Interviewer: The target is a peptidase inhibitor family I36 protein from Actinomycetes, or possibly one domain of it. Target sequence: MSVMRKTLVMAAALAGVLVTAHPSSAAPAPVPARELAGSFHAYASTGFSGLDRWFSGNTGECKYVGDNWNDRIRSARTESATRVELWDNWNCTGGAIVIDRTGYGSIGAWVSAYRVAN
The binder is a minibinder of 88 residues. Starting design: QEYPKYDLKSDEDYVKFFEQFEPMRDEFSPILEKLLEAEDIDEKAFYATKLYDIIEKYHAKGKISDEEGLEASLGLNQLMAYKIALLQ

The two are predicted to dock like this:
């Protein structure tokens, strides 16, 4: 039968980490840059279908999707609690949407850049 | 367009699958190992992005063919899907 859906990754532990409720306190050591990274899953067709690819970045870092994927993303979502901004211009200006696990099943061919948010 | 799916069922299968891309093997393998060791999907995707960059770099240098670059990218997509399924 299906493996028990584990919430250990998402709910309790991630809520504590993602909350970042501690205002720069001297509690746990700073999280390494790669642990602050977020990601999203992009698709070349609507409905989370077709050729796909993963993108990642550090929180707050504007990143170009690259020439192969520029203006080709038709659906996208995150596979975690991370939120990601998808921008029409390569430098994260102009129009934008914010995706999460629900994602957008239909995006026009305008995405050129992304920035991981919390 | 329909893309092939590879009959790969374990971490070992994926490791062996990627060994075929000889020119990039020494750079690719250590990062693949980190991807496999990572515990959450965002950390795995962080390493996957590095692996996509390696594939593109070796393809741009003419060290792997168009077909090899596509095959490596599709295999990496499939590995990520496999790991997501295991995390559920």
């Amino acid at each position: 039968m299906s493996v028990m859906r584990k919430t250990l990754v998402m709910a309790a532990a991630l809520a504590g980490v993602l909350v970042t409720a501690h205002p720069s306190s001297a509690a746990p050591a700073p999280v390494p840059a790669r642990e602050l990274a977020g990601s999203f899953h992009a698709y070349a067709s609507t409905g989370f279908s077709g050729l796909d690819r993963w993108f990642s970045g550090n929180t707050g870092e504007c990143k170009y999707v690259g020439d192969n994927w520029n203006d080709r993303i038709r659906s996208a979502r995150t596979e975690s609690a991370t939120r990601v901004e998808l921008w029409d211009n390569w430098n994260c200006t102009g129009g934008a949407i914010v995706i999460d696990r629900t994602g957008y099943g239909s995006i026009g061919a305008w995405v050129s850049a992304y920035r991981v948010a919390n | 367009q329909e893309y092939p799916k590879y009959d790969l069922k374990s971490d070992e299968d994926y490791v062996k699958f990627f060994e075929q891309f000889e020119p990039m093997r020494d750079e690719f393998s250590p990062i693949l190992e980190k991807l496999l060791e990572a515990e959450d999907i965002d950390e795995k995707a962080f390493y996957a992005t590095k692996l996509y960059d390696i594939i593109e770099k070796y393809h741009a240098k003419g060290k792997i063919s168009d077909e090899e670059g596509l095959e490596a990218s599709l295999g990496l997509n499939q590995l990520m899907a496999y790991k997501i399924a295991l995390l559920q």
How does it sit on the target?

Designer: Mostly through two helices. From helix 3, D42 reaches target residues G38, S39, S80 and T82, E43 forms a salt bridge with target R34, and Y52 and E56 meet target R53. From helix 4, N77 hydrogen-bonds target D52. Target W54 lies between the helices, touched by binder I41, Y52, M80 and I84. Nobody has measured any of this: the structures are computed, and every statement about binding is a prediction with no laboratory affinity behind it.

Interviewer: This starting design is the first parent sequence, then. The first trial is D42R, on helix 3. What does that position do?

Designer: D42 packs on target G38 and hydrogen-bonds S39, S80 and T82, including the backbone of S39. Swapping in arginine is predicted to diminish binding sharply, so D42 stays. The model finds no reliable placement for the variant, so R42 has no contacts to read. A likely reason is that a long, positive side chain cannot stand in for a short acid among these small polar residues.

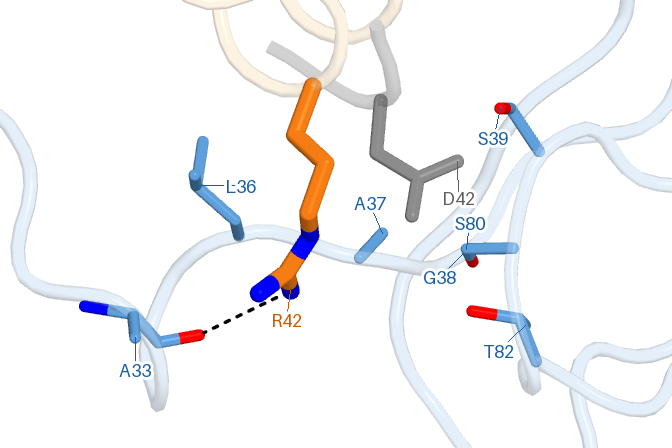
D42R in close-up, with the old side chain gray, the new one orange and target residues A33, L36, A37, G38, S39, S80 and T82 blue. These views use one predicted model apiece and draw its polar contacts as dashes; the text follows the consensus of the predictions, so the two can differ.

Interviewer: Now helix 4, with N77D. The two side chains are nearly the same size.

Designer: N77 packs on target D52 and hydrogen-bonds both its side chain and its backbone. The change to aspartate is predicted to diminish binding by a wide margin, and the parent sequence is unchanged. Again the model settles on no trustworthy pose. The probable problem is charge: D77 would set a second acid beside target D52.

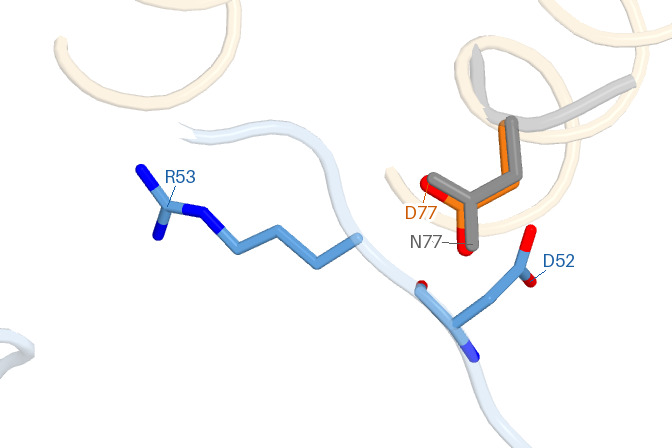
N77D in close-up, with target residues D52 and R53.

Interviewer: Further along helix 4, the trial is I84E. What does the isoleucine touch?

Designer: It packs on target W54 and E79. Glutamate here is predicted to diminish binding, though less drastically than the first two changes, and I84 is kept. The pose shifts, E84 still lies against target E79, and the W54 contact is gone. Two negative charges side by side probably repel.

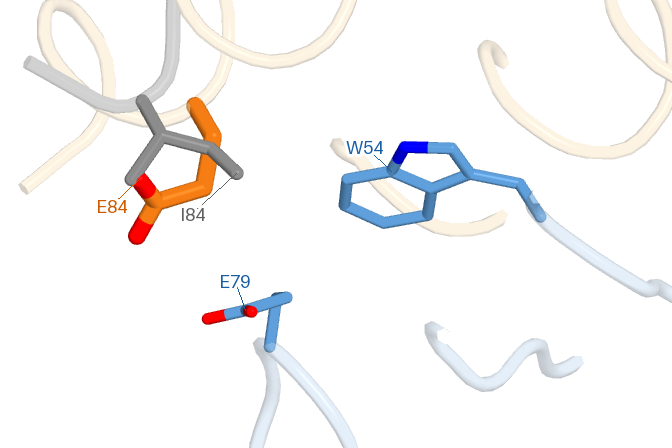
I84E in close-up, with target residues W54 and E79.

Interviewer: M80F, also on helix 4, exchanges one hydrophobic side chain for an aromatic one.

Designer: M80 packs on target W54. Phenylalanine is predicted to diminish binding severely, so methionine remains. No dependable pose emerges, so there are no new contacts to compare. One possibility is that the rigid ring fits less well than the flexible methionine.

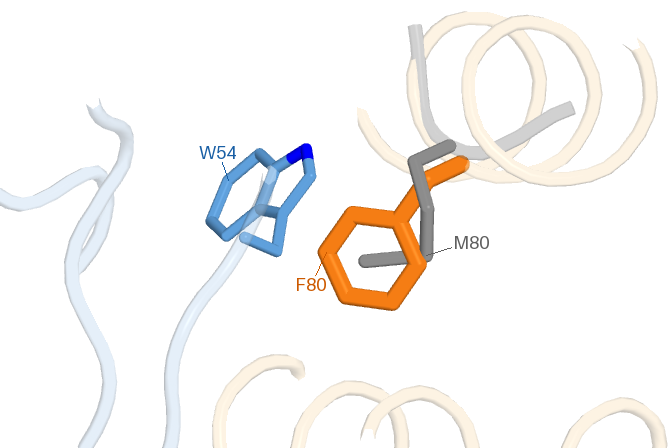
M80F in close-up, with target residue W54.

Interviewer: Back to position 84, this time with I84Y. Tyrosine brings both a ring and a hydroxyl.

Designer: The parent sequence still has I84 against target W54 and E79. The tyrosine change is predicted to diminish binding, and it is not carried forward. Yet Y84 packs on the same two residues and adds a hydrogen bond to E79, in a shifted pose. The contacts alone don't explain the loss.

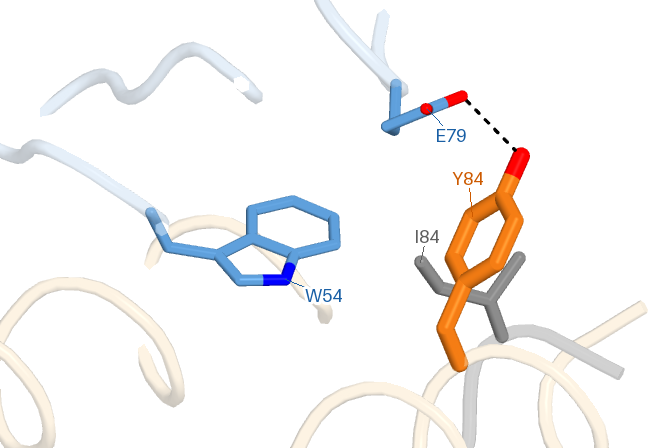
I84Y in close-up, with target residues W54 and E79.

Interviewer: On helix 3, F46W enlarges an aromatic side chain. What is F46 doing?

Designer: It packs on target A37. With tryptophan, predicted binding stays about level, so the parent sequence keeps F46. The pose moves, and W46 packs on target P32, G57 and N58 instead. Perhaps one set of nonpolar contacts simply replaces another.

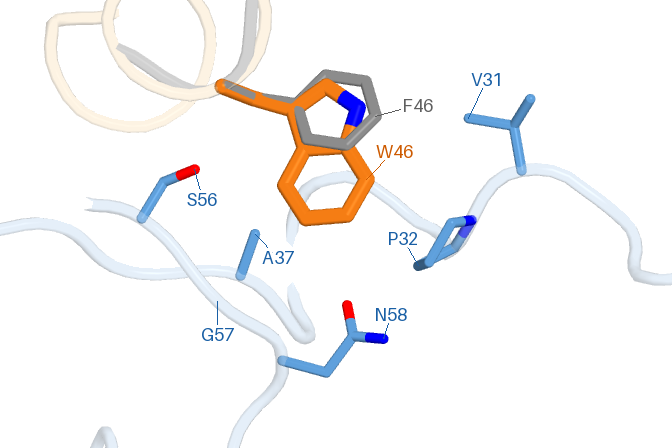
F46W in close-up, the old binder laid onto the new pose, with target residues V31, P32, A37, S56, G57 and N58.

Interviewer: Q88W changes the very last residue of the binder, in a loop.

Designer: Q88 has no steady contact with the target. Even so, tryptophan is predicted to diminish binding, and Q88 stays. W88 makes no steady contact either, although the pose shifts. Nothing at the interface accounts for the result.

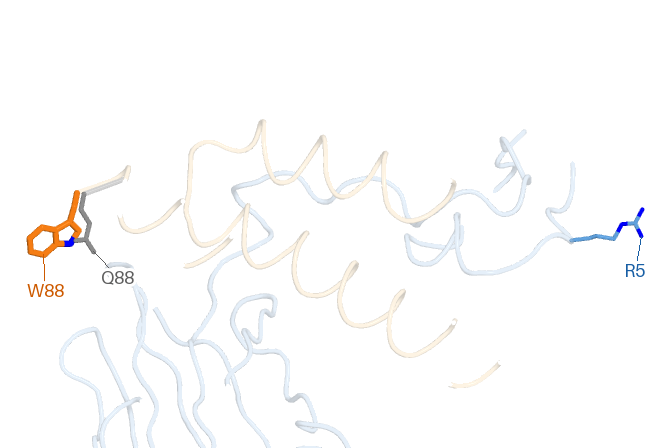
Q88W in close-up, with target residue R5.

Interviewer: Position 80 returns with M80Q, a side chain of similar length but polar.

Designer: The methionine it replaces packs on target W54. Glutamine is predicted to diminish binding heavily, so M80 is retained. The model offers no pose worth trusting. Glutamine's polar end is probably a poorer partner for a large aromatic surface.

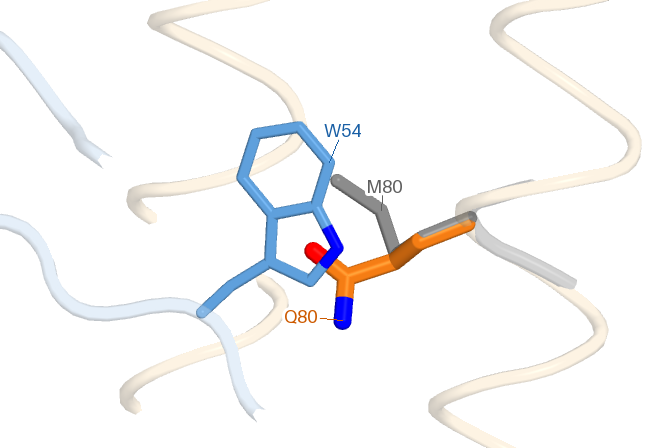
M80Q in close-up, the variant laid onto the earlier design's pose, with target residue W54.

Interviewer: N77K puts a positive charge near target D52. Is that attraction useful?

Designer: N77 already pairs with D52 through hydrogen bonds and packing. Lysine is predicted to diminish binding greatly, and the parent sequence holds on to asparagine. Once more there is no confident placement. Opposite charge evidently isn't enough in the prediction; lysine's length may be the difficulty.

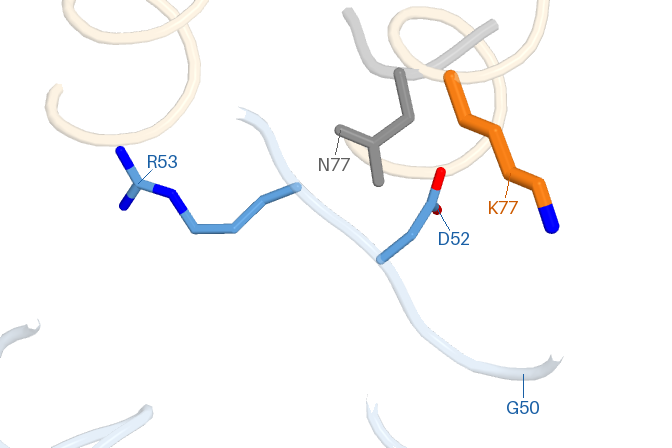
N77K in close-up, with target residues G50, D52 and R53.

Interviewer: I41K, on helix 3, also places a lysine, here near target E79.

Designer: I41 packs on target W54 and E79. The change is predicted to diminish binding strongly, so I41 stays. In a shifted pose, K41 packs on E79 and hydrogen-bonds its backbone, but it leaves W54, and binder Y52 loses its packing on W54 too. Giving up nonpolar contact with the tryptophan probably costs more than the polar contact returns.

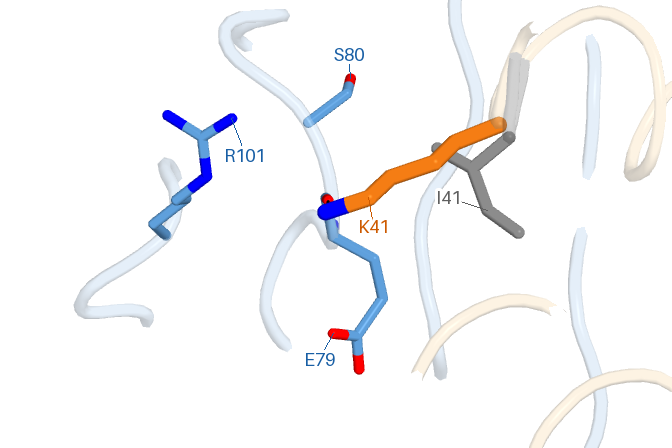
I41K in close-up, the old binder laid onto the new pose, with target residues E79, S80 and R101.

Interviewer: Position 77 again, with N77S. Serine is neutral and smaller than asparagine.

Designer: The asparagine has its two hydrogen bonds to target D52, one to the side chain and one to the backbone, plus packing. Serine is predicted to boost binding by a large margin, and the new parent sequence carries S77. The pose shifts, and S77 keeps only the hydrogen bond to the D52 backbone. Fewer listed contacts go with a better prediction, perhaps because a compact, uncharged side chain lets the helix settle more comfortably.

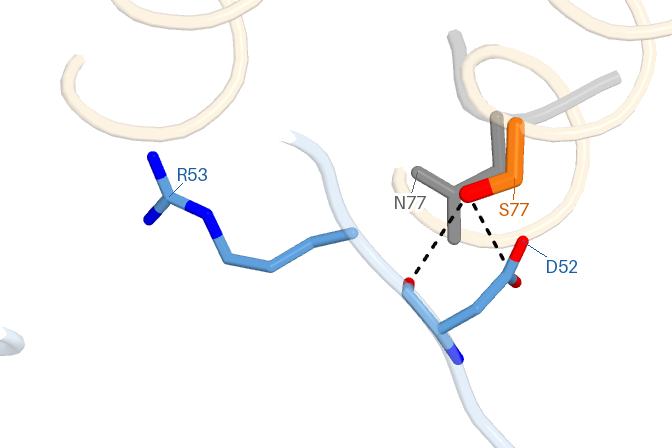
N77S in close-up, with target residues D52 and R53.

Interviewer: With S77 in place, the trial is E67D, near the start of helix 4.

Designer: E67 makes no steady contact with the target. Shortening it is predicted to leave binding about where it was, and E67 remains. D67 doesn't touch the target steadily either. The pose shifts and binder E56 gains packing on target N68, without visible benefit to the prediction.

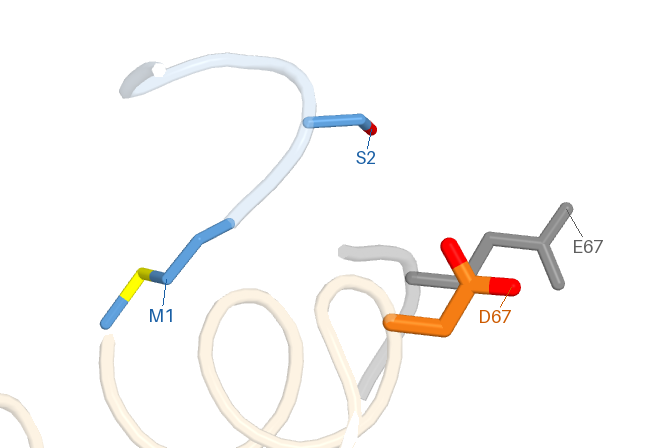
E67D in close-up, with target residues M1 and S2.

Interviewer: F46W is back, now on the S77 background. Does the phenylalanine sit differently?

Designer: Yes, it only grazes target A37 and S56 here. Tryptophan is predicted to make little difference, just as before, and F46 is kept. W46 packs on target A37, G57 and N58, while binder D40 picks up a salt bridge with target R34. This edge of the interface seems to tolerate either aromatic ring.

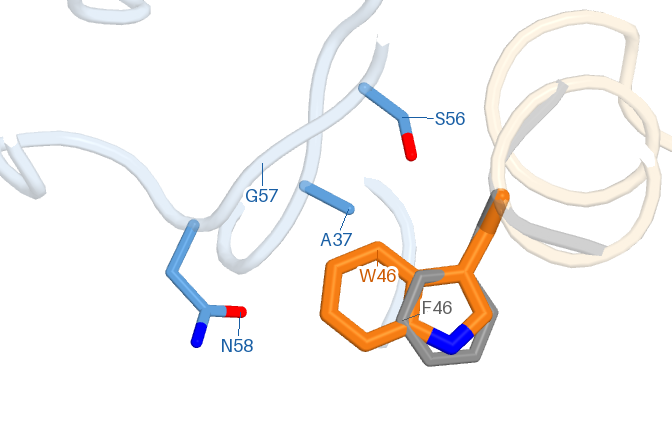
F46W in close-up on the S77 background, the old binder laid onto the new pose, with target residues A37, S56, G57 and N58.

Interviewer: L86K swaps a hydrophobic residue for a charged one near the end of helix 4.

Designer: L86 has no steady target contact. The predicted binding is essentially unaltered, so the parent sequence keeps leucine. K86 also stays clear of the target, though the pose shifts, which fits a position outside the interface.

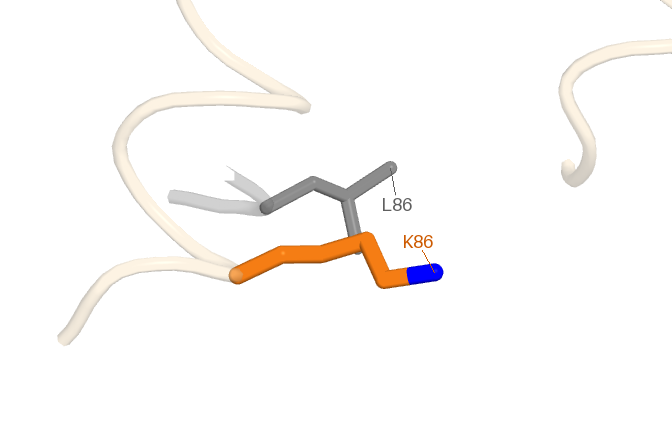
L86K in close-up, with no target residue near enough to be drawn.

Interviewer: E43D, on helix 3, keeps the charge but shortens the arm.

Designer: E43 forms a salt bridge with target R34. The shorter acid is predicted to bind about as well, and E43 stays. D43 has only marginal contact with R34 in the shifted pose, while binder E56 gains packing on target N68. That gain may offset the weaker pairing, but the contacts can't settle it.

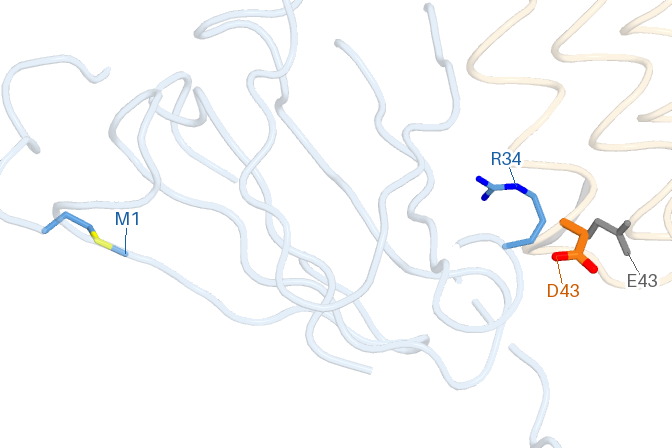
E43D in close-up, with target residues M1 and R34.

Interviewer: D53V removes a charge from helix 3. Does D53 touch anything?

Designer: Only lightly, at target R53. Valine is predicted to diminish binding, so the aspartate stays. V53 has no steady contact after the pose shifts. Losing a negative charge near a positive target residue is a plausible cause.

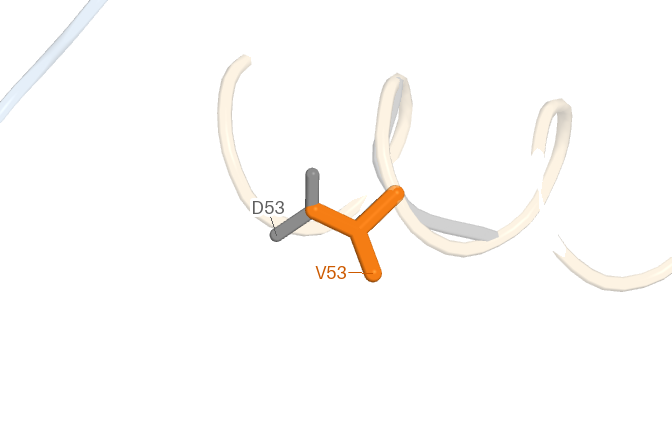
D53V in close-up, the old binder laid onto the new pose, with no target residue near enough to be drawn.

Interviewer: A45K, on the same helix, replaces a very small side chain with a long one.

Designer: A45 lightly touches target S39, W54 and S56. Lysine is predicted to diminish binding drastically, and A45 is kept. K45 does pack on W54 and form a salt bridge with target E79. But the pose shifts, and binder D42 loses its packing on G38 and its hydrogen bonds to S39. The lysine is probably too large to fit here without disturbing that neighbor.

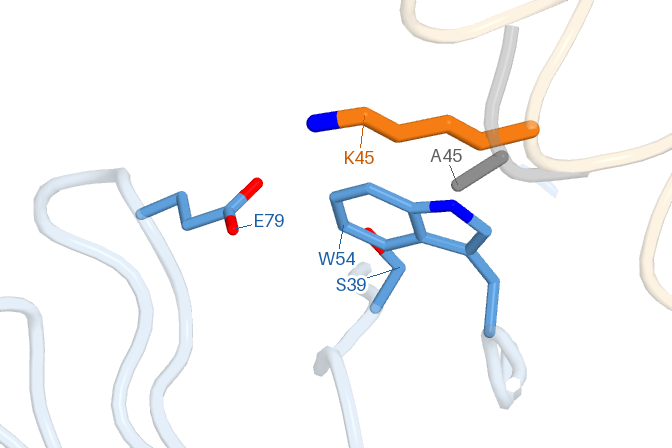
A45K in close-up, with target residues S39, W54 and E79.

Interviewer: Position 84 once more, with I84K on the S77 background.

Designer: I84 packs on target W54 and E79, as it does in the starting design. Lysine is predicted to boost binding, and the parent sequence now carries both S77 and K84. In the shifted pose, K84 packs on E79 and forms a salt bridge with it, though it also lies near the like charge of target R77. The attraction to E79 probably outweighs that and the lost W54 contact.

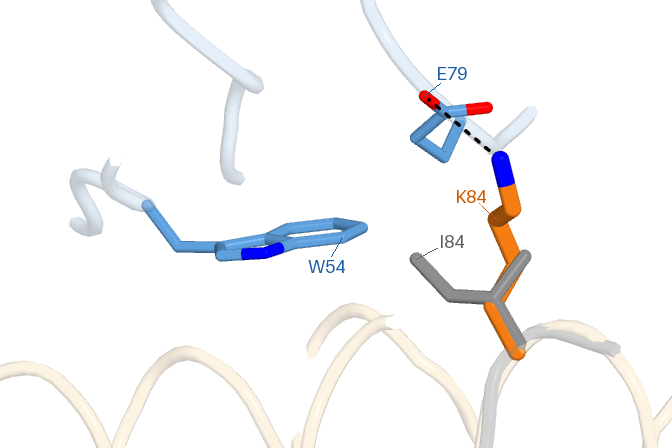
I84K in close-up, the old binder laid onto the new pose, with target residues W54 and E79.

Interviewer: S73H lies one turn before position 77 on helix 4. What does the serine contribute?

Designer: No steady contact with the target. Histidine is predicted to boost binding, and it joins S77 and K84 in the parent sequence. H73 packs on target L51, R53 and W69 and hydrogen-bonds the D52 backbone. Around it, binder D53 gains a salt bridge with R53, A45 packs on W54 and E56 packs on N68, while Y52 loses its hydrogen bond to the W54 backbone and S77 its packing on D52. A larger, partly aromatic side chain likely fills space the serine left empty.

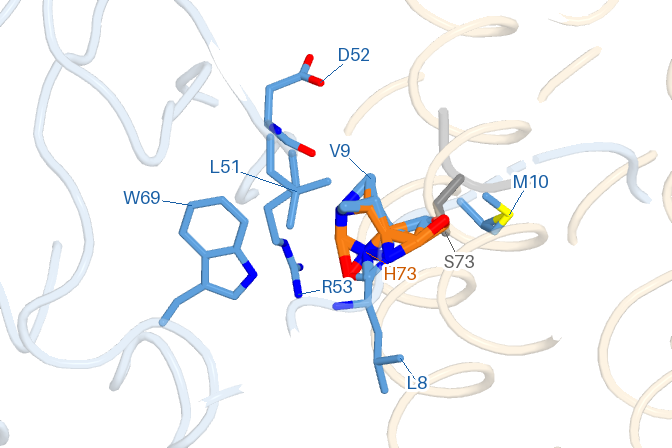
S73H in close-up, with target residues L8, V9, M10, L51, D52, R53 and W69.

Interviewer: Which design stands as the overall best?

Designer: The one with N77S, I84K and S73H together, predicted to bind far better than the starting design, in a confidently modelled pose. Final design: QEYPKYDLKSDEDYVKFFEQFEPMRDEFSPILEKLLEAEDIDEKAFYATKLYDIIEKYHAKGKISDEEGLEAHLGLSQLMAYKKALLQ

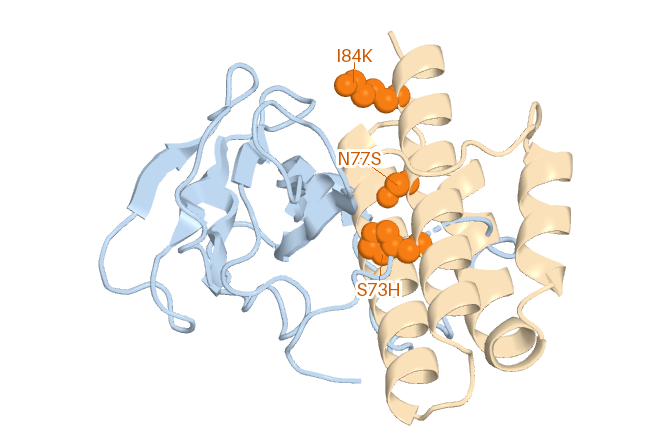
The whole final complex, target pale blue and binder pale orange, with the side chains that differ from the start as orange spheres.

Interviewer: So what does this target want from a binder?

Designer: The predictions favor different chemistry on different patches. Around target S39, S80 and T82, they favor a short acid at binder 42, with a small residue beside it at 45; arginine at 42 and lysine at 45 both fare badly. Target W54 calls for nonpolar contact: isoleucine at 41 and methionine at 80 hold up, while lysine at 41, and glutamine or phenylalanine at 80, do not.

Near the D52 backbone, position 77 favors a small, neutral, polar side chain. Serine does better than asparagine, and both aspartate and lysine do poorly. Position 73 has room for histidine. At 84, facing target E79, lysine is favored and glutamate is not; tyrosine also does worse, though it and glutamate are tried only before N77S, so the comparison isn't perfectly matched.

Target R53 and R34 suit acids. Keeping D53 is favored over valine, while at 43 either acid serves about equally. Position 46 accepts phenylalanine or tryptophan. The main things to avoid are an acid facing D52 or E79, and a long side chain where the helix sits close. A new contact is no guarantee either: K41, K45 and Y84 all gain polar contacts with E79, and all are predicted to bind less well.